Client: What surface of the target does this nanobody cover?

Consultant: It covers a mostly helical, acidic face of a SiaC family regulatory phosphoprotein domain-containing protein from Campylobacterales. The structures and binding effects are a prediction model's educated guesses, not measurements.

Client: Here is the target sequence: MNLFHMEQTKFTPEVFLDPEKMEMKFIGKSYPENAFEFYMPILDWIHEFFQKKNHETIKVNFEIVYFNSSSSKVFFDIFDLFEEAQADGSHIVINWIYDSDNDTAEEAGEDFRDDFENLTINLIGK

And the starting nanobody: QVQLQESGGGLVQPGGSLRLSCAASGTDFSTLRLGWYRQAPGKERELVASITRYGYTRYAESVEGRFTISRDNVKNTLYLQMNSLKPEDTAMYYCRDIRSDSWGQGTQVTVSS

Predicted starting complex, target first:
């Protein structure tokens, strides 16, 4: 399967999904008009990626400065896919990266970590 | 631990439809990742469809376009709408909570040719 890349816009993050390096990156702001529609191809890519057996650690970086509630729901669905993949034998490390003066982003990362007890979610303040 | 109970199986003609239900209790249903699995005689149990917390769905290639998974968080029930049924769909169908690896007891679907 191929590398997936979407460039950042004013309202949507850069998305970089690298099947060879075992890396996933989400960087920027997430205020799409239709979050489910924007993220559907990303969810489909992630689902396909985990259909293959993999023995390497998958590194996932979320560096989202601001996001709306509909994007938050999609992030829950993405983390659900990660938890499913981990239950099926994948090893996943998630980095939630935020500016240390951004209390809203820090709190969101804490909430995701609390909801996904079986995932490794590192909160990284900058 | 989640408790899962399937229902809605039965005997149906090829081309027919059935709707399976899976009632869940013992945990907050709205947080579950749920799936339908099936096991035909002499075969391994296989994924049919799954659904995430906020509704992302996936399907086995063999059922895509014919089956629809859905969830009702008010009724704490997972559904599988099965249309255009084929003899190959004959199996015991199981509901699963993927996070806890909990399974229901199953409901039999038989498609007679």
């Amino acid at each position: 399967m191929n590398l997936f890349h979407m460039e950042q816009t004013k309202f949507t993050p850069e998305v970089f999904l690298d099947p060879e390096k075992m890396e996933m990156k989400f960087i920027g702001k997430s205020y799409p008009e239709n979050a489910f529609e924007f993220y559907m191809p990303i969810l489909d890519w992630i689902h396909e990626f985990f259909q293959k057996k993999n023995h390497e650690t998958i590194k996932v970086n979320f560096e989202i400065v601001y996001f709306n509630s509909s994007s938050s729901k999609v992030f829950f669905d993405i983390f659900d896919l990660f938890e499913e993949a981990q239950a099926d034998g994948s090893h996943i490390v998630i980095n939630w990266i935020y500016d240390s003066d951004n209390d809203t982003a820090e709190e969101a990362g804490e909430d995701f970590r609390d909801d996904f007890e079986n995932l490794t979610i590192n909160l990284i303040g900058k | 631990q989640v408790q899962l109970q399937e229902s809605g199986g039965g005997l149906v003609q090829p081309g027919g439809s059935l709707r399976l239900s899976c009632a869940a209790s013992g945990t907050d249903f709205s947080t579950l990742r749920l799936g339908w699995y099936r096991q035909a005689p002499g075969k391994e149990r296989e994924l049919v469809a799954s659904i995430t917390r906020y509704g992302y769905t996936r399907y086995a290639e063999s059922v895509e376009g014919r089956f629809t998974i859905s969830r009702d968080n008010v009724k704490n029930t997972l559904y599988l709408q099965m249309n255009s049924l084929k003899p190959e769909d004959t199996a015991m169908y199981y509901c699963r909570d993927i996070r806890s690896d909990s399974w229901g007891q199953g409901t039999q679907v038989t498609v007679s040719s």

Numbering runs sequentially along each chain, with no antibody scheme. What does the binder substitution S50V do in CDR2?

Consultant: This variant is expected to be a stronger binder and becomes the incumbent, the design that further substitutions build on. S50 only grazes target E84, and valine has no stable partner. Binder Y56 gains a hydrogen bond to the target's D44 backbone, but contacts at position 50 don't explain the gain.

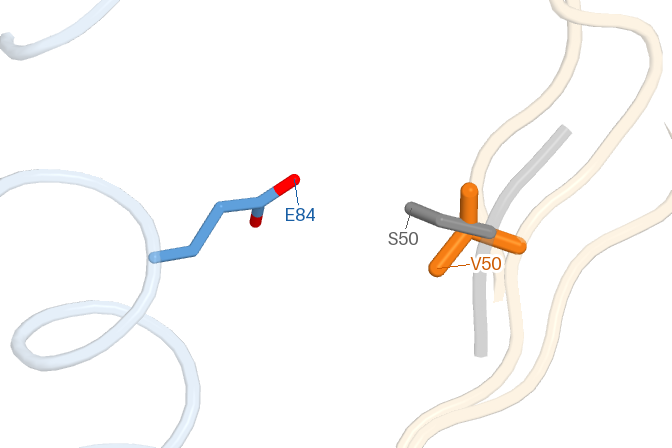
S50V beside target E84, with the old side chain gray, the new one orange and target residues blue. Each close-up shows one of several predicted models, with close polar atoms joined by dashes; the text goes by what most predictions agree on, which may be fewer bonds.

Client: And I98F, in CDR3?

Consultant: A weaker binder is expected, so I98 stays. Isoleucine has no persistent target contact, whereas phenylalanine rests against target E84. An aromatic ring may be a poor neighbor for that carboxylate.

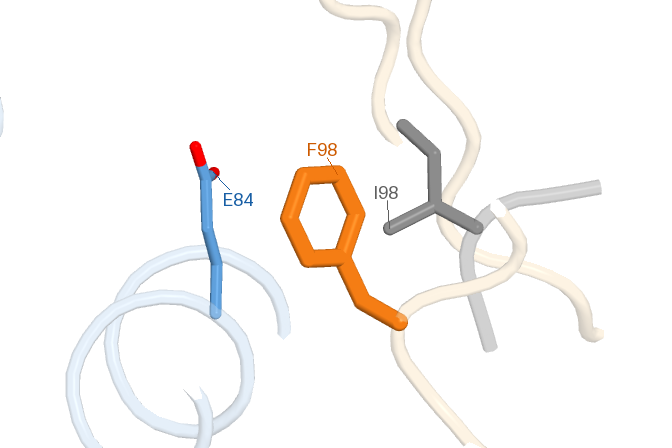
I98F with target E84.

Client: What about R58W, in CDR2?

Consultant: That is expected to be a much weaker binder. R58 forms a salt bridge with target E84 and both touches and hydrogen-bonds to target H47. With tryptophan, the nanobody cannot be placed reliably, plausibly because a bulky neutral ring replaces a flexible positive charge.

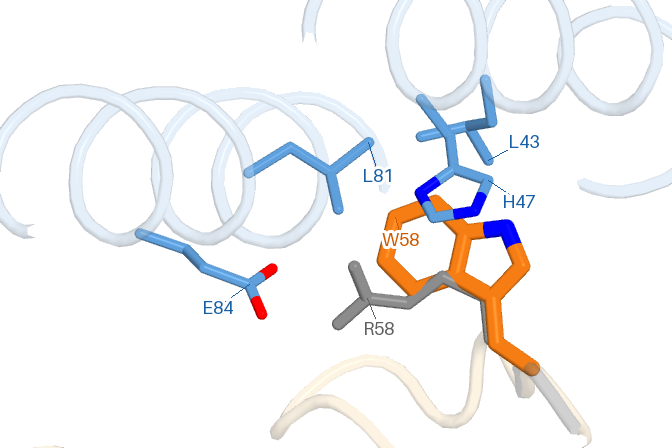
R58W laid onto the earlier pose, with target L43, H47, L81 and E84.

Client: How does Y54H fare in the same loop?

Consultant: It is expected to bind more weakly. Y54 lies against target K73, F76 and D77, with its backbone hydrogen-bonded to D77. Histidine keeps all this and adds a bond to the K73 backbone, so perhaps the larger tyrosine ring simply covers the patch better.

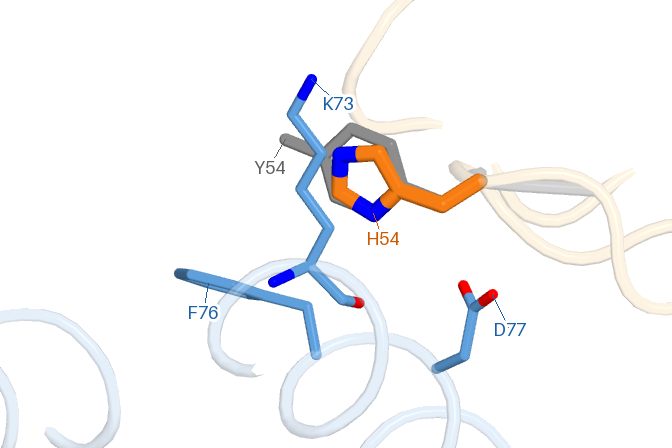
Y54H with target K73, F76 and D77.

Client: And its neighbor, with R53S?

Consultant: The expectation is a far weaker binder. R53 leans on target F76, forms salt bridges with target D80 and D115, and bonds to D80 through its backbone. The serine variant has no dependable pose, probably because it gives up both reach and charge.

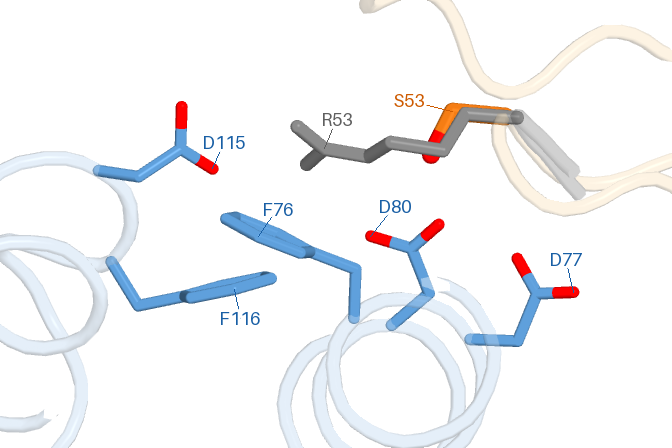
R53S laid onto the earlier pose, with target F76, D77, D80, D115 and F116.

Client: What happens with Y56F, also in CDR2?

Consultant: It too is expected to be a much weaker binder. Y56 nestles among target M40, L43, D44 and L81, hydrogen-bonding to the D44 side chain and the backbones of L43 and D44. Phenylalanine lacks only the hydroxyl, yet no convincing complex emerges, which suggests that those bonds anchor the ring.

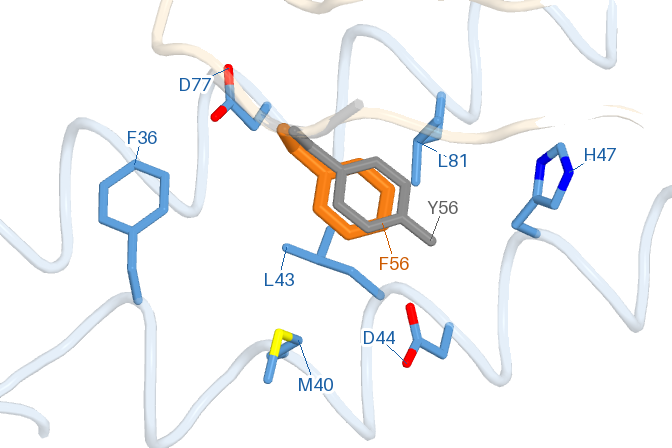
Y56F with target M40, L43, D44, H47 and L81 among its neighbors.

Client: What about R33L/R53K, spanning CDR1 and CDR2?

Consultant: The pair is expected to make a stronger binder, and joins V50 in the incumbent. L33 still lies against target D80 and E84, but loses arginine's salt bridges to D80 and E83 and its bond to the D80 backbone. K53 keeps the contact with target F76 and the backbone bond to D80, adds one to D77, and loses the bridges to D80 and D115.

Elsewhere, binder V50 and I98 now touch target E84. Binder R58 reaches target L81 but loses its H47 hydrogen bond, and binder R99 lets go of target D115. A closer fit may outweigh the lost charge pairs, though neither substitution can be credited alone.

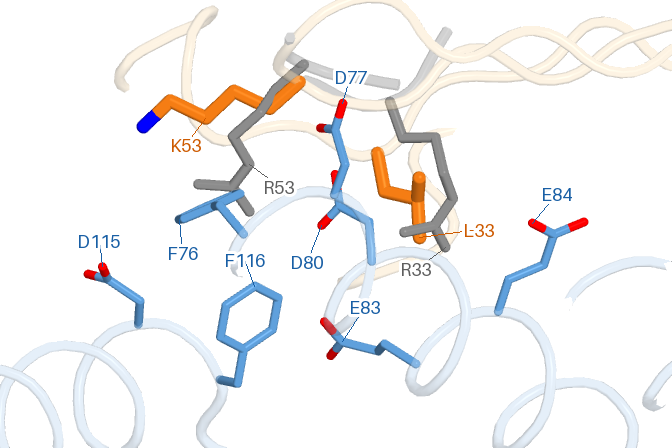
R33L/R53K with target F76, D77, D80, E83, E84 and D115.

Client: What does L33A do from there?

Consultant: A much weaker binder is expected. Leucine sits against target D80 and E84, while alanine leaves the nanobody's placement uncertain. A methyl group is presumably too short to fill that space.

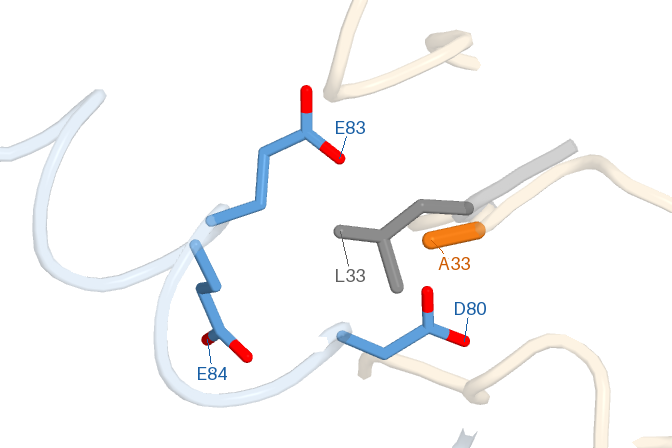
L33A laid onto the earlier pose, with target D80, E83 and E84.

Client: And I98F on this incumbent?

Consultant: Here it is expected to be a far weaker binder. Both side chains touch target E84, and binder R58 regains its bond to target H47, so the contacts don't account for the size of the drop. The ring may fit even less well now that isoleucine already reaches the target.

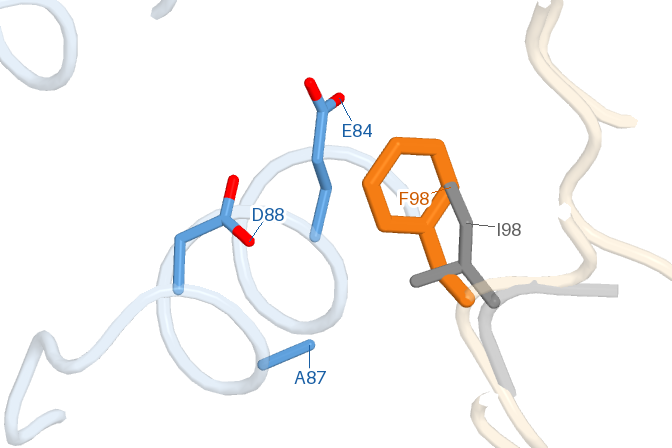
I98F with target E84, A87 and D88.

Client: How about V50N/K53N, both in CDR2?

Consultant: That variant is expected to bind much more weakly. V50 touches target E84 and K53 touches target F76, but the asparagine pair yields no trustworthy pose. Lost nonpolar contact or lost charge could be responsible, and the two substitutions can't be separated.

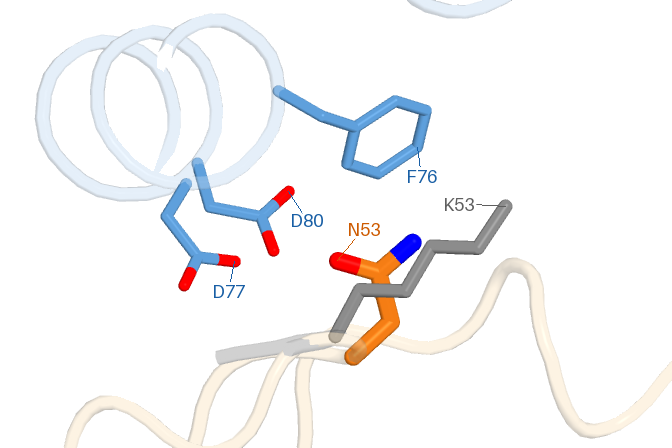
K53N laid onto the earlier pose, with target F76, D77 and D80.

Client: What does R58W do in this background?

Consultant: Again, it is expected to be a much weaker binder. Arginine lies along target H47 and L81 and pairs with E84, while tryptophan leaves the docking unresolved. The repeat suggests that the ring's bulk or missing charge matters in either background.

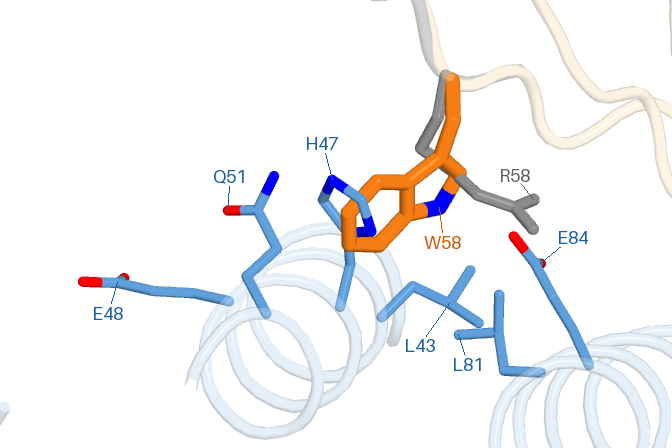
R58W laid onto the earlier pose, with target H47, E48, Q51, L81 and E84.

Client: And V50S, which restores the starting residue?

Consultant: A stronger binder is expected, so the incumbent now carries only R33L/R53K. Valine merely touches target E84, whereas serine hydrogen-bonds to it. Since valine is preferred in the starting background, R33L/R53K may shift the fit enough to bring the hydroxyl within reach.

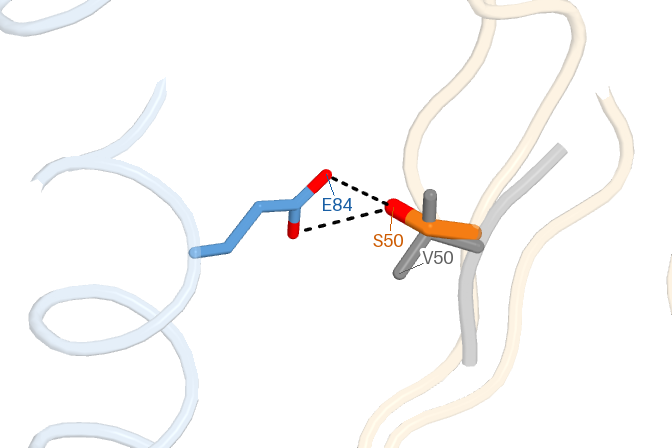
V50S with target E84.

Client: What about Y54S/R99F, in CDR2 and CDR3?

Consultant: Together they are expected to give a far weaker binder. In the incumbent, Y54 contacts target F36, K73, F76 and D77, while R99 forms salt bridges with target D80 and E83 and a backbone bond to target N118. The variant docks differently, with S54 bonding to target D44 and H47, and F99 against target P41. Losing both the ring and the charge probably undermines the original arrangement, in unknown shares.

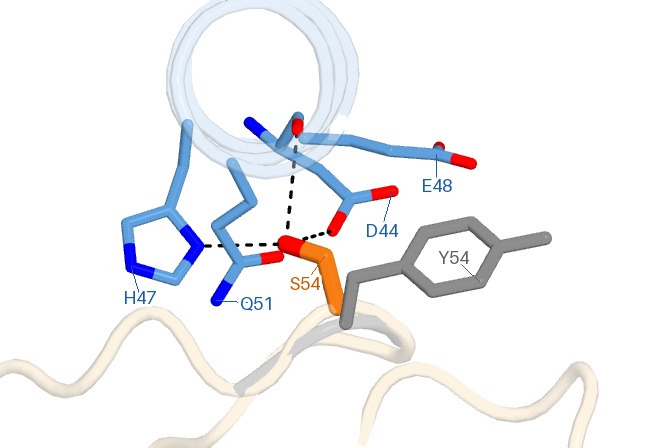
Y54S with the old binder laid onto the new pose, near target D44, H47, E48 and Q51.

Client: How does R58K compare?

Consultant: It is expected to bind about as well, and the incumbent keeps R58. Lysine preserves the salt bridge to target E84 and the contact with H47, while binder T52 takes over touching target L81. Either flexible positive side chain seems to serve.

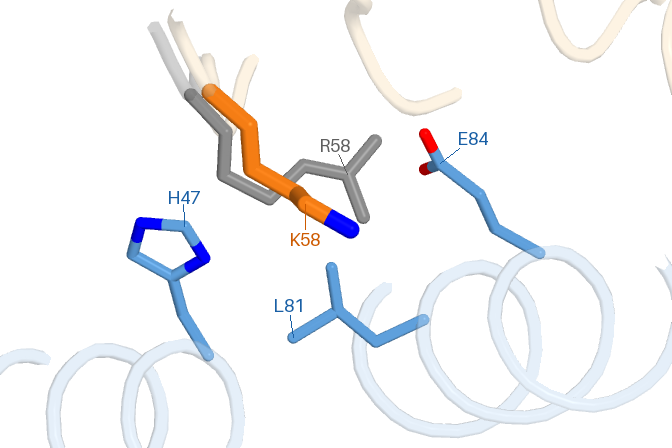
R58K with target H47, L81 and E84.

Client: And R58Q?

Consultant: Glutamine is expected to make a weaker binder. It touches target H47 and hydrogen-bonds to H47 and E84, but loses the salt bridge and the L81 contact. Alongside lysine and tryptophan, this suggests that charge matters here and neutral hydrogen bonds only partly replace it.

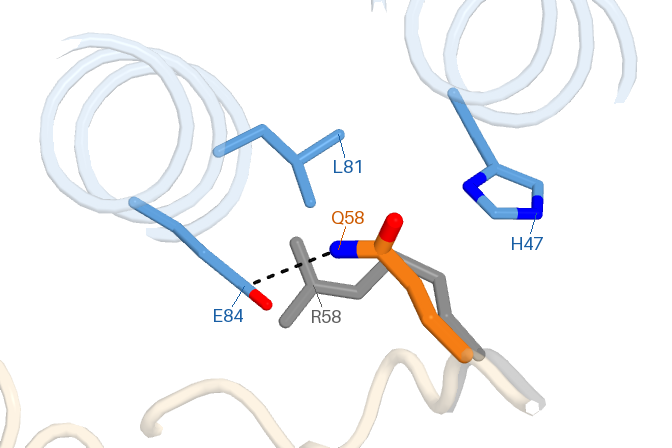
R58Q with target H47, L81 and E84.

Client: What does G55K do in CDR2?

Consultant: It is expected to be a much weaker binder. Glycine just brushes target D77, lysine finds no lasting partner, and binder K53 loses contact with target F76. The loop may need a backbone shape that glycine adopts more easily.

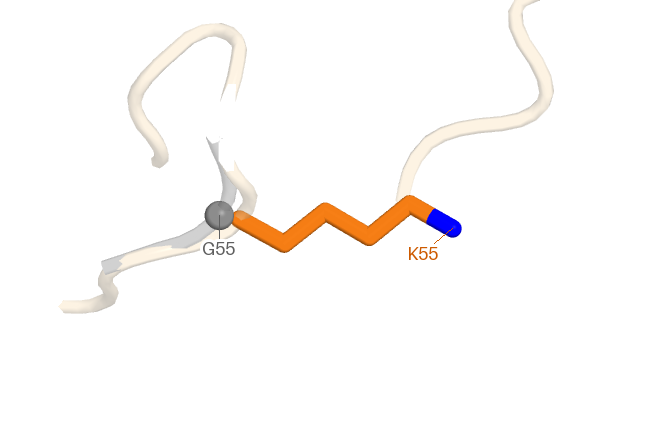
G55K with the old binder laid onto the new pose and no target residue close enough to draw.

Client: Which design comes out best overall?

Consultant: R33L/R53K, which is expected to be a much stronger binder than the start and has a confidently predicted interface. Its sequence is: QVQLQESGGGLVQPGGSLRLSCAASGTDFSTLLLGWYRQAPGKERELVASITKYGYTRYAESVEGRFTISRDNVKNTLYLQMNSLKPEDTAMYYCRDIRSDSWGQGTQVTVSS

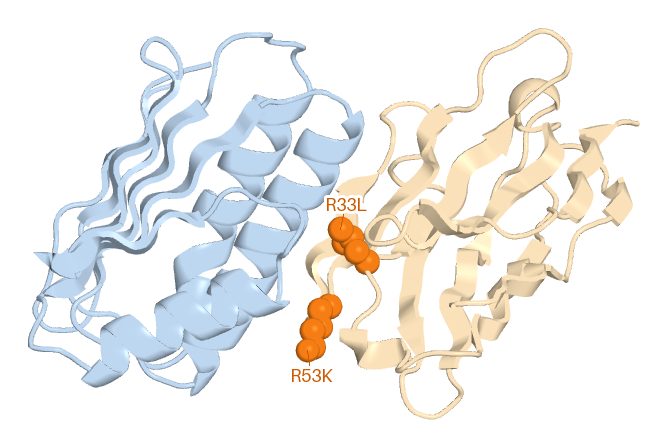
The final complex, with the target pale blue, the binder pale orange and the R33L/R53K side chains as orange spheres.

Client: So what does this target want from a binder?

Consultant: The predictions favor an interface carried by CDR2. They favor tyrosine at binder position 56, with its hydroxyl bonding around target L43 and D44, and tyrosine at 54 over target K73 and F76, with glycine between them. A long, positive side chain suits position 53 beside target F76, and arginine or lysine suits 58 opposite target E84. Binder T52 bonds to target D77 and binder R99 pairs with target D80 and E83, though neither is varied alone.

Around target E84, the predictions favor leucine at binder position 33 alongside K53, isoleucine at 98 and, in that setting, serine at 50. They disfavor large rings at 58 or 98, very short side chains at 33 or 53, and lysine at 55. Even on this acidic face, positive charge appears to help only where the side chain also fits.